# Side-chain substitutions in a minibinder against FlgN

The surface of FlgN covered by the binder was built from helices, with leucine, isoleucine and valine side chains lying among polar and charged ones. The target was a FlgN protein from Planctomycetota, possibly a single domain of it, and the binder was a helical miniprotein of 63 residues.

Target sequence: MPEFITELWLEKHAILTDIYELTQHQYTYVENNQIDGVLDILAQKQRLLARLQQVDSRLTRSGDQKGGSAEDTRNIASGLPEVVKACRELLEKIVQVEQECHARLEKRRDAIAAELGQLHEVSRARAAYMGGNAIPGGELDLTL

Starting binder: QSWRELLMGDRSGLSIEEKINVALMAPAPAIRPDKKSYLEIKRMEAGPNEKLRKKYLEMIKAL

The two are predicted to dock like this:
């Protein structure tokens, strides 16, 4: 019987490590308001998330099989409990940083929308002011 | 049309607000663990081999 499950967890750990590194870069781009950098990172993370989903699917199939005492001993000796714990800790860190990125992006979006709304009101007020004669139906100026 | 097509493709025609919306729609990892995997991990941590696991972890941290 191969050490299949430990190898899957090691692959998951490697993918989560790469995701975490990218997530730290994502945070820097968010802090600096560099949205194109954020999107480039997210595109790279999507490829890693697809790989992670494939590994998780295979782990789910392996989890349906009950392990014996000898398999548990081999898994512990190869570091399975540590790798599983490390993956959990990486995921918690990734989620925490991702939540902060999401919150800051929402705040920036709301600020931009508020600024655009303010600009529209100024433009409308300027148009009304420059029209000067808006109430008389605006047709008076055709005489000139 | 979809956030995936916009994220993975050409974004040059998007406004800053549209780009932010694409970023907000992109899936992110979440702590919604497979409960079977979580319970299996807890069982391994509490099992009769806990001393061996702790000794192994101490050795790795010393490196």
């Amino acid at each position: 019987m191969p050490e299949f499950i430990t190898e899957l967890w090691l692959e998951k750990h490697a993918i989560l490590t790469d995701i975490y590194e990218l997530t730290q870069h994502q945070y820097t781009y968010v802090e600096n308001n560099q949205i194109d950098g954020v999107l480039d990172i997210l595109a790279q993370k999507q490829r890693l998330l697809a790989r992670l989903q494939q590994v998780d699917s295979r782990l789910t199939r392996s989890g349906d099989q009950k392990g014996g005492s000898a398999e548990d001993t081999r898994n512990i000796a190869s570091g399975l409990p540590e790798v599983v714990k490390a993956c959990r800790e990486l995921l918690e860190k990734i989620v925490q940083v991702e939540q902060e990125c999401h919150a800051r992006l929402e705040k920036r979006r709301d600020a931009i929308a508020a600024e655009l709304g303010q600009l529209h009101e100024v433009s409308r007020a300027r148009a009304a002011y420059m029209g000067g004669n808006a109430i008389p139906g605006g047709e008076l100026d055709l005489t000139l | 049309q979809s956030w995936r097509e916009l994220l993975m493709g050409d974004r040059s025609g998007l406004s800053i607000e549209e780009k932010i919306n694409v970023a907000l729609m992109a899936p992110a990892p979440a702590i919604r663990p497979d409960k079977k995997s979580y319970l299996e991990i807890k069982r391994m941590e509490a099992g009769p081999n806990e001393k061996l696991r702790k000794k192994y972890l101490e050795m790795i941290k010393a490196l």

All structures and binding changes described here were computed by a structure prediction model, and none was measured.

At the outset, the binder's first helix lay against target L39, L42, A43 and Q46. Its second helix ran from target I35, L105 and R109 past V95 to V84. Each step made one or two substitutions in the template, meaning the best design up to that point, and was judged against it.

## Step 1: P27→D

P27, in the binder's second helix, made a backbone hydrogen bond to target Q46. With aspartate there, the design was a far poorer predicted binder, and no reliable pose emerged. Proline restrains the backbone and presents a nonpolar ring, whereas aspartate brings a charge that is costly to shield from water. The charge may have been the difficulty.

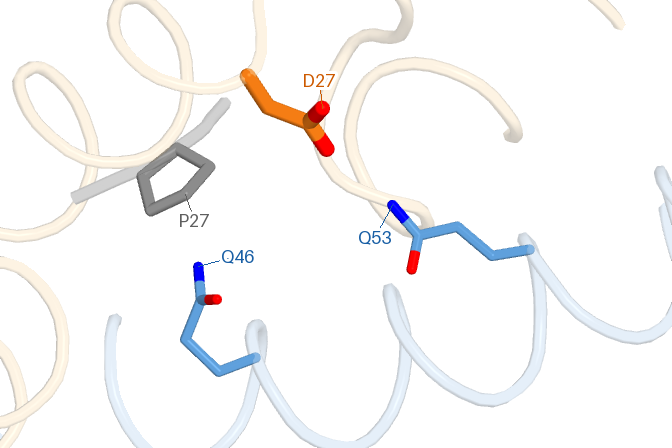
P27→D overlaid on the template's pose near target Q46 and Q53, with the old side chain in gray, the new one in orange and target residues in blue. Only one of the repeated predictions is pictured each time, with dashes for its possible hydrogen bonds; the description keeps to bonds found in a majority of the models.

## Step 2: E45→M

Binder E45, late in the second helix, only grazed target K85. The substitution was computed to be unfavorable. Methionine found no persistent contact with the target. Glutamate may have offered a loose attraction to nearby basic residues, which a neutral side chain could not supply.

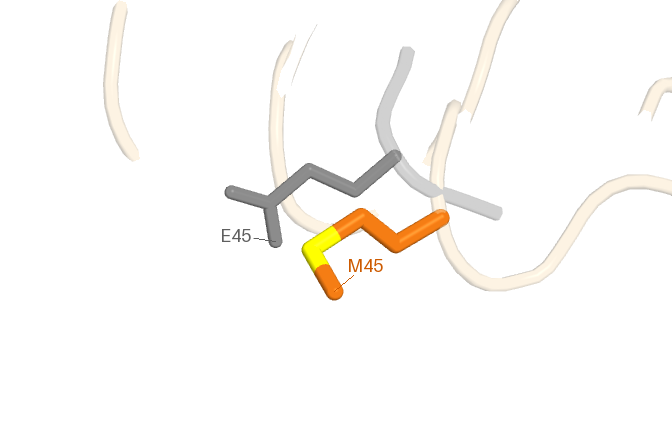
E45→M, with the old binder overlaid on the new pose and no target residue near enough to be drawn.

## Step 3: R11→Q

From the loop after the binder's first helix, R11 rested on target L39 and formed a salt bridge with D40. Glutamine gave a better predicted binder, which became the template. Q11 kept the L39 contact without the salt bridge, and binder I41 gained a contact with target P81. An exposed ion pair often contributes little because water competes for both charges. That could explain why this one was dispensable, though not why the design improved.

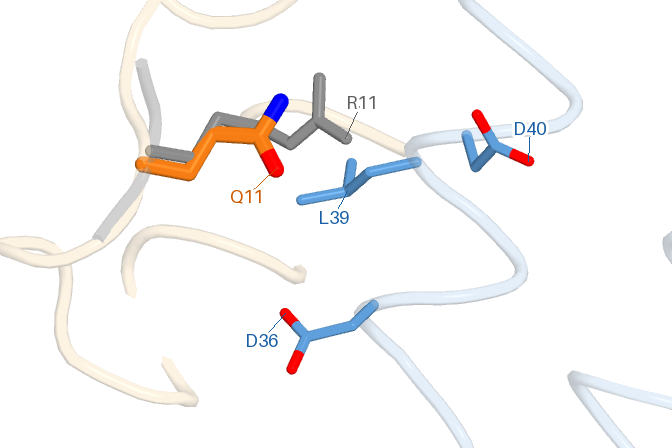
R11→Q beside target D36, L39 and D40.

## Step 4: I20→V/M44→R

Both positions lay in the second helix. Binder I20 sat against target I35, L105, R108 and R109, while M44 touched target D72, I76 and L80. The pair was predicted to be deleterious.

V20 reached only I35 and R109, and R44 had no lasting partner. The hydrogen bond from binder N21 to target R109 disappeared, as did the contacts of binder S37 with target W9 and binder I41 with target P81. A shorter side chain at one site and a charge at the other probably both weakened nonpolar packing, but their shares could not be separated.

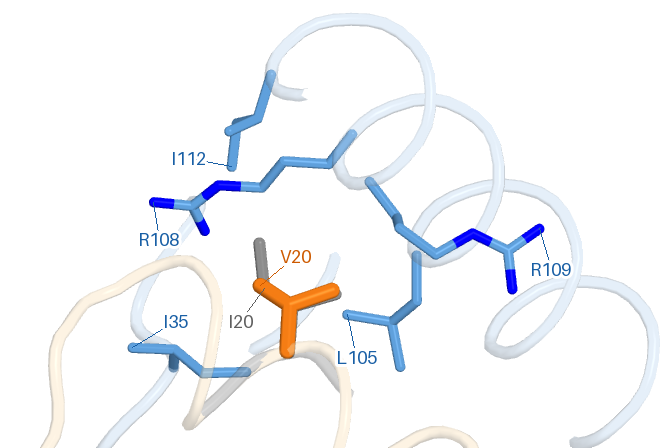
I20→V among target I35, L105, R108, R109 and I112.

## Step 5: L7→V/N21→Q

In the first helix, binder L7 lay on target L39, L42 and A43; in the second, N21 donated or accepted a hydrogen bond with target R109. The double variant was a poorer predicted binder.

Both new residues kept those partners. Binder W3, R4 and M8 gained contacts with target L42, Q46 and R47, respectively, while binder P27 lost its bond to Q46 and A28 left target E98. The smaller valine may have drawn the first helix inward at the second's expense, although the glutamine could also have contributed.

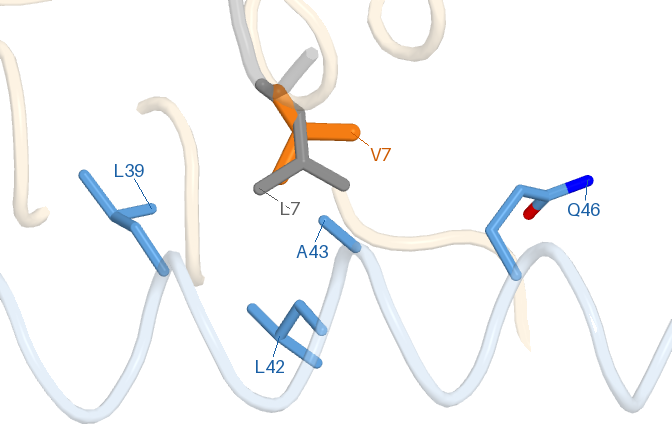
L7→V against target L39, L42, A43 and Q46.

## Step 6: E45→K

In this template, binder E45 brushed target P81 and K85. Reversing its charge was computed to be unfavorable. Lysine held no steady contact, and binder P29 came away from target I94. As with methionine, the loss of a negative charge near basic target residues was a plausible cause.

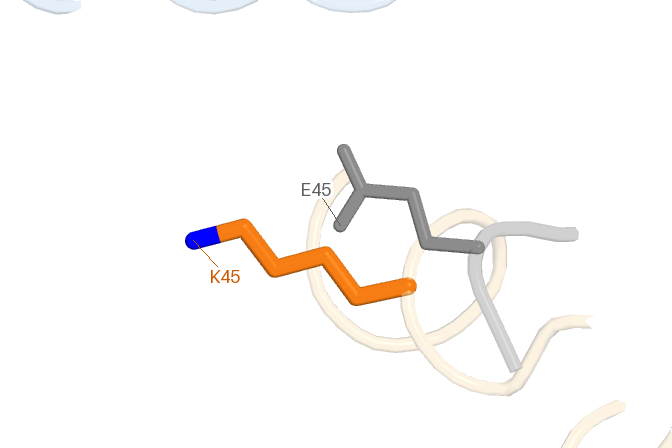
E45→K, with the old binder overlaid on the new pose and no target residue within drawing range.

## Step 7: S37→V/Y38→E

Of these neighbors in the second helix, binder S37 touched target W9 and Y38 just reached target R88. Together the substitutions were predicted to be neutral, and they were not carried forward. Valine stayed on W9, and glutamate remained at the fringe of R88 without forming a salt bridge. In this pose, neither position seemed closely fitted to the target.

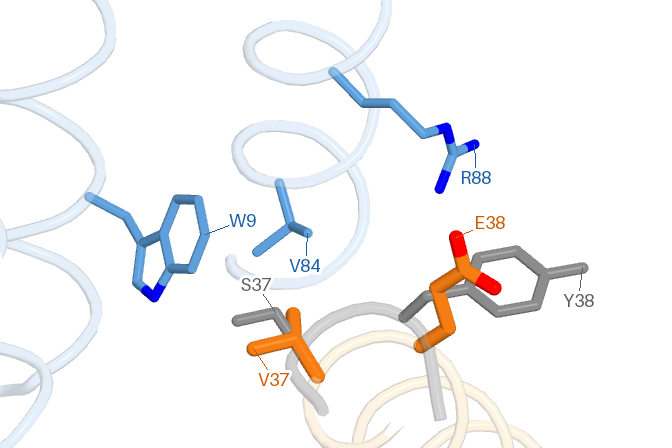
S37→V/Y38→E near target W9, V84 and R88.

## Step 8: E17→L

Binder E17, near the start of the second helix, lay against target I112. Leucine was computed to be strongly unfavorable, and the complex could no longer be modelled with confidence. The contacts did not explain this, since leucine would ordinarily suit an isoleucine partner. The position may have needed a polar tip facing water.

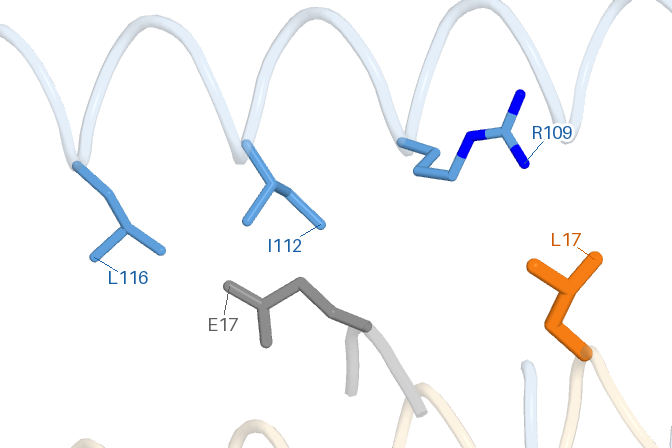
E17→L overlaid on the template's pose near target R109, I112 and L116.

## Step 9: E17→Y/A30→Y

Tyrosines replaced binder E17, which touched target I112, and A30, which lightly met target L91 and V95 farther along the same helix. The result was a much poorer predicted binder with no dependable pose. A ring in place of alanine could have crowded the interface, but removing E17 had already accompanied a similar loss, so neither tyrosine could be singled out.

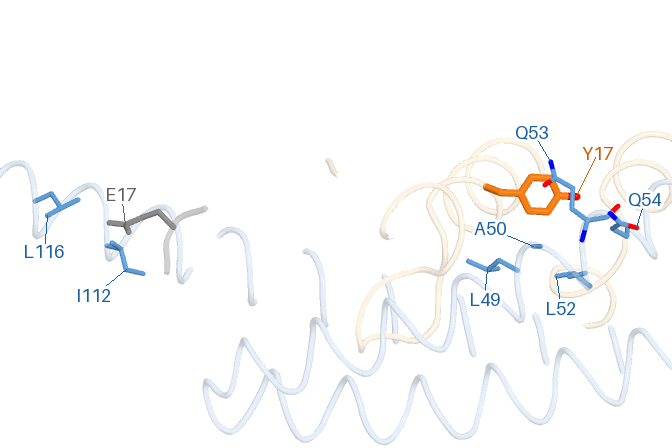
E17→Y overlaid on the template's pose, with target residues including L49, Q53, I112 and L116.

## Step 10: M8→L/E45→F

Binder M8 rested on target A43 from the first helix, and E45 skirted target P81 and K85. This combination was predicted to be severely deleterious, leaving the binder's placement uncertain. Earlier replacements of E45 made phenylalanine a reasonable suspect, though the branched leucine might also have fitted less well than flexible methionine.

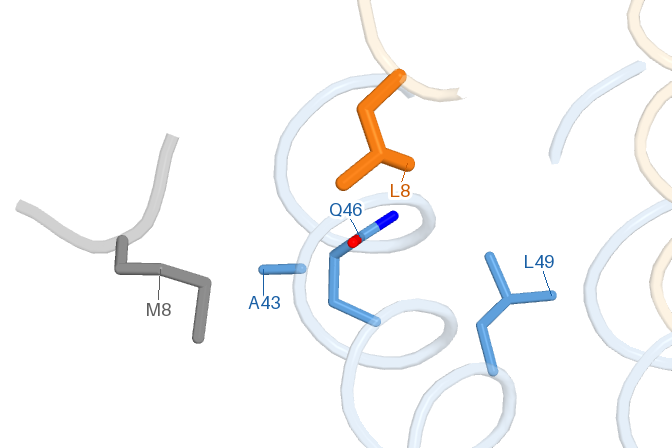
M8→L overlaid on the template's pose near target A43, Q46 and L49.

## Step 11: E45→L

Here binder E45, with its marginal contacts to target P81 and K85, was replaced by leucine alone. The change was computed to be highly unfavorable and yielded no trustworthy pose. Every variant lacking this glutamate had now fared worse, suggesting that its charge mattered more than its sparse contacts implied. Those contacts could not explain why leucine cost more than methionine or lysine.

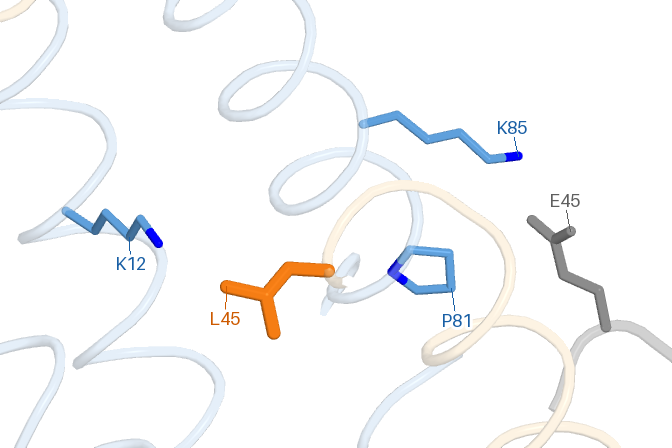
E45→L overlaid on the template's pose near target K12, P81 and K85.

## Step 12: P33→I/D34→S

Midway along the second helix, binder P33 had no regular target partner and D34 only brushed target W9. The double variant was a far better predicted binder and became the template.

The pose shifted. I33 settled against target L49, L52 and Q53, while S34 lightly touched L91. Binder S37 now formed hydrogen bonds with target K12 and D56. In exchange, binder I20 left target L105, and the bonds from binder N21 to target R109 and binder P27 to target Q46 were lost.

Isoleucine offered nonpolar surface to the target's leucines, and removing proline may have let the helix form more regularly. Serine also removed a charge near a hydrophobic region. Either substitution, or both, could have driven the gain.

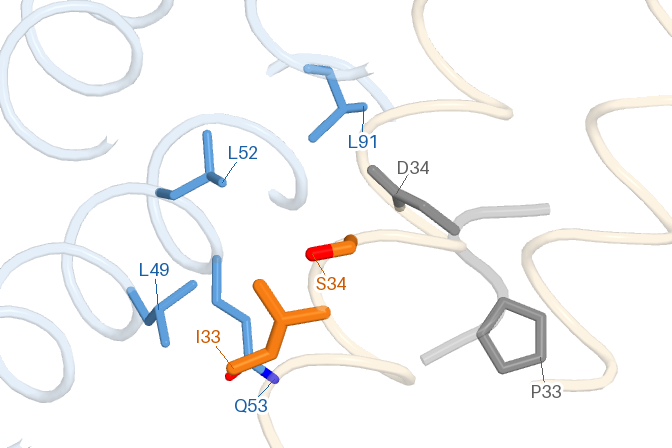
P33→I/D34→S near target L49, L52, Q53 and L91, with the old binder overlaid on the new pose.

## Step 13: R53→S/I60→N

In the binder's third helix, R53 and I60 made glancing contacts with target G63 and T60, respectively. Predicted binding was essentially unchanged, and the template was kept. Neither new residue engaged the target, although binder P27 gained a contact with target L42 and binder A30 with target L49. Both substituted positions appeared peripheral.

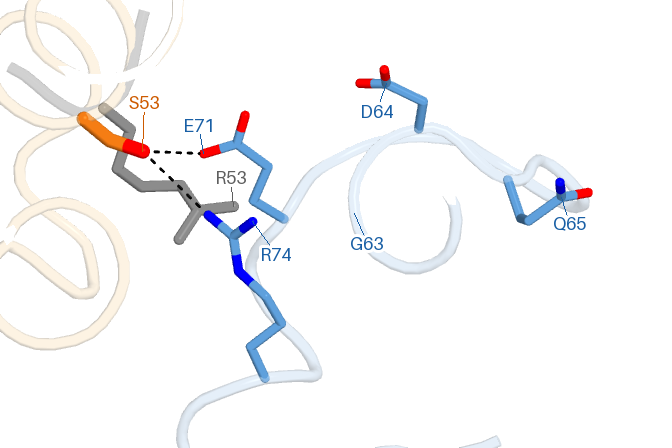
R53→S near target G63, D64, Q65, E71 and R74.

## Step 14: R43→F

Binder R43, in the second helix, lay against target G63 and hydrogen-bonded to the backbone of L59 and G63. Phenylalanine was predicted to be strongly deleterious.

The ring still touched G63, but the hydrogen bonds were gone, and binder E40 lost its packing on target T60. New contacts from binder I60 to target T60 and binder K61 to target D64 did not compensate. Arginine can donate hydrogen bonds to exposed backbone carbonyls and phenylalanine cannot, which probably accounted for the loss.

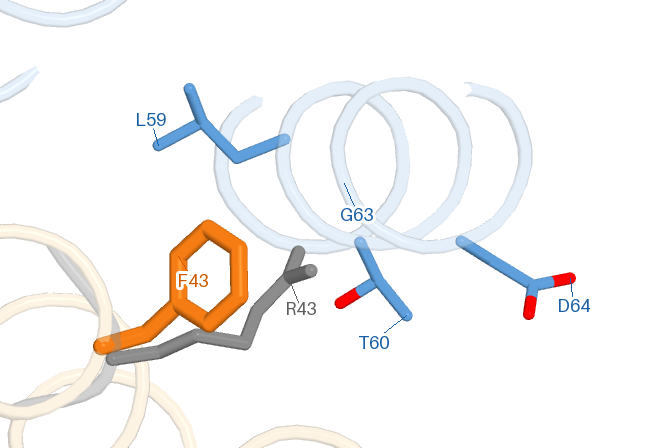
R43→F beside target L59, T60, G63 and D64.

## Step 15: E17→R

Binder E17 still rested on target I112 in the shifted pose. Arginine was predicted to be neutral and was not retained. It touched both I112 and L116. Glutamate and arginine each combine a nonpolar stem with a charged tip, so that arrangement may have mattered more than the sign of the charge. The leucine and tyrosine variants fitted this reading, although they came from an earlier template.

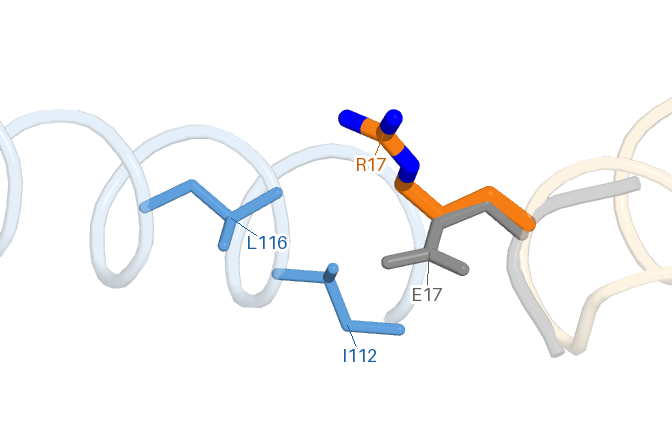
R17, from the substitution E17→R, beside target I112 and L116.

## Step 16: M8→W/G47→H

Binder M8 contacted target A43, while G47, in the loop after the second helix, had no consistent partner. Changing both gave a much poorer predicted binder.

W8 touched target A43 and Q46, and H47 grazed D72. Binder I20 regained target L105 and binder L52 met target I76, but binder I33 lost target Q53 and binder E40 lost a hydrogen bond to the backbone of target T60. Tryptophan may have been too bulky, or the loop may have needed glycine's flexibility.

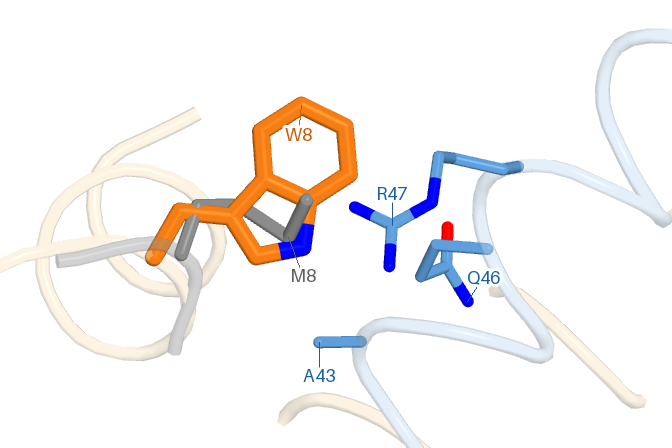
M8→W against target A43, Q46 and R47.

## Step 17: P27→I

By now binder P27 only skimmed target E98 and H102. Isoleucine was computed to be favorable, and this variant became the template.

I27 packed against target L42, E98 and H102. Binder A26 also reached L42, binder I20 returned to target L105, and binder N21 recovered its bond to target R109. Binder I33 lost target L52, binder S37 lost its backbone bond to target K12, and binder E40 left target D56. A larger nonpolar side chain probably filled this space better, consistent with the poor prediction for aspartate in the earlier pose.

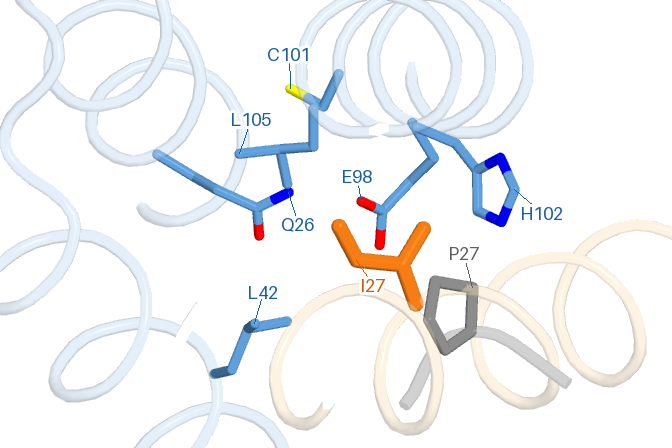
P27→I among target Q26, L42, E98, C101, H102 and L105.

## Step 18: L24→V/E40→P

Within the second helix, binder L24 lay across target H102, L105, E106 and R109, and E40 was in slight contact with target T60. These substitutions were predicted to be deleterious.

V24 no longer reached R109, P40 touched target D56, and binder Y38 lost a hydrogen bond to target E92. Gains elsewhere, including binder I27 against target C101, did not make up the difference. Valine's shorter reach and proline's tendency to disrupt a helix were both plausible causes.

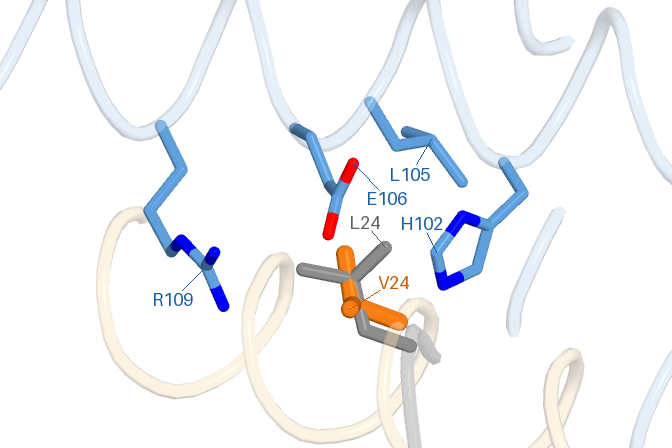
L24→V against target H102, L105, E106 and R109.

## Step 19: N21→E

Binder N21 was hydrogen-bonded to target R109. Glutamate left predicted binding about the same, so asparagine stayed. E21 formed a salt bridge with R109, but the added attraction was perhaps offset by the cost of removing water from the charges.

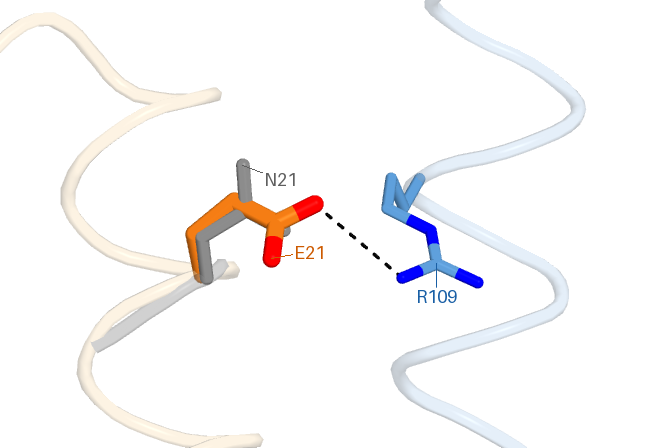
N21→E beside target R109.

## The resulting design

The best design overall came from step 17 and carried R11→Q, P27→I, P33→I and D34→S. It was a far better predicted binder than the starting sequence, with a confidently modelled interface.

Final binder: QSWRELLMGDQSGLSIEEKINVALMAIAPAIRISKKSYLEIKRMEAGPNEKLRKKYLEMIKAL

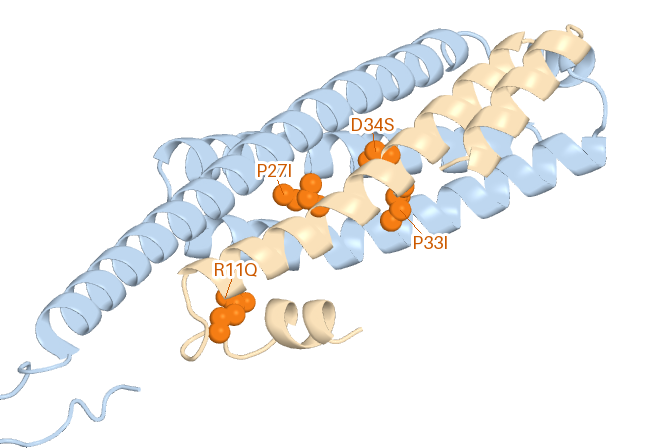
The final complex, with the target in pale blue, the binder in pale orange and the side chains that differ from the start as orange spheres.

## What the target favors

The predictions favored nonpolar side chains along the target's helices. Binder I27 met target L42, E98 and H102, and binder I33, introduced together with S34, met target L49 and Q53. Binder L7 covered target L39 to Q46, I20 and L24 flanked target L105, and I41 and M44 lay on target W9. Variants shortening position 7, 20 or 24 to valine all fared worse, though each carried a second substitution.

Around this packing, the models favored particular polar groups. Binder E45 finally formed a salt bridge with target R88, and no replacement had been tolerated in the earlier pose. Position 17 accepted either charge, position 21 accepted asparagine or glutamate opposite target R109, and position 11 did better with glutamine than arginine. Binder S37 bonded to target K12 and D56, and binder Y38 to target E92. Position 43 preferred arginine to phenylalanine, probably for its hydrogen bonds to the target backbone.

The predictions argued against aspartate at position 27, and against hydrophobic replacements at 17, 43 and 45. They gave no reason to pursue salt bridges for their own sake: removing one accompanied a predicted gain, and adding another made no difference.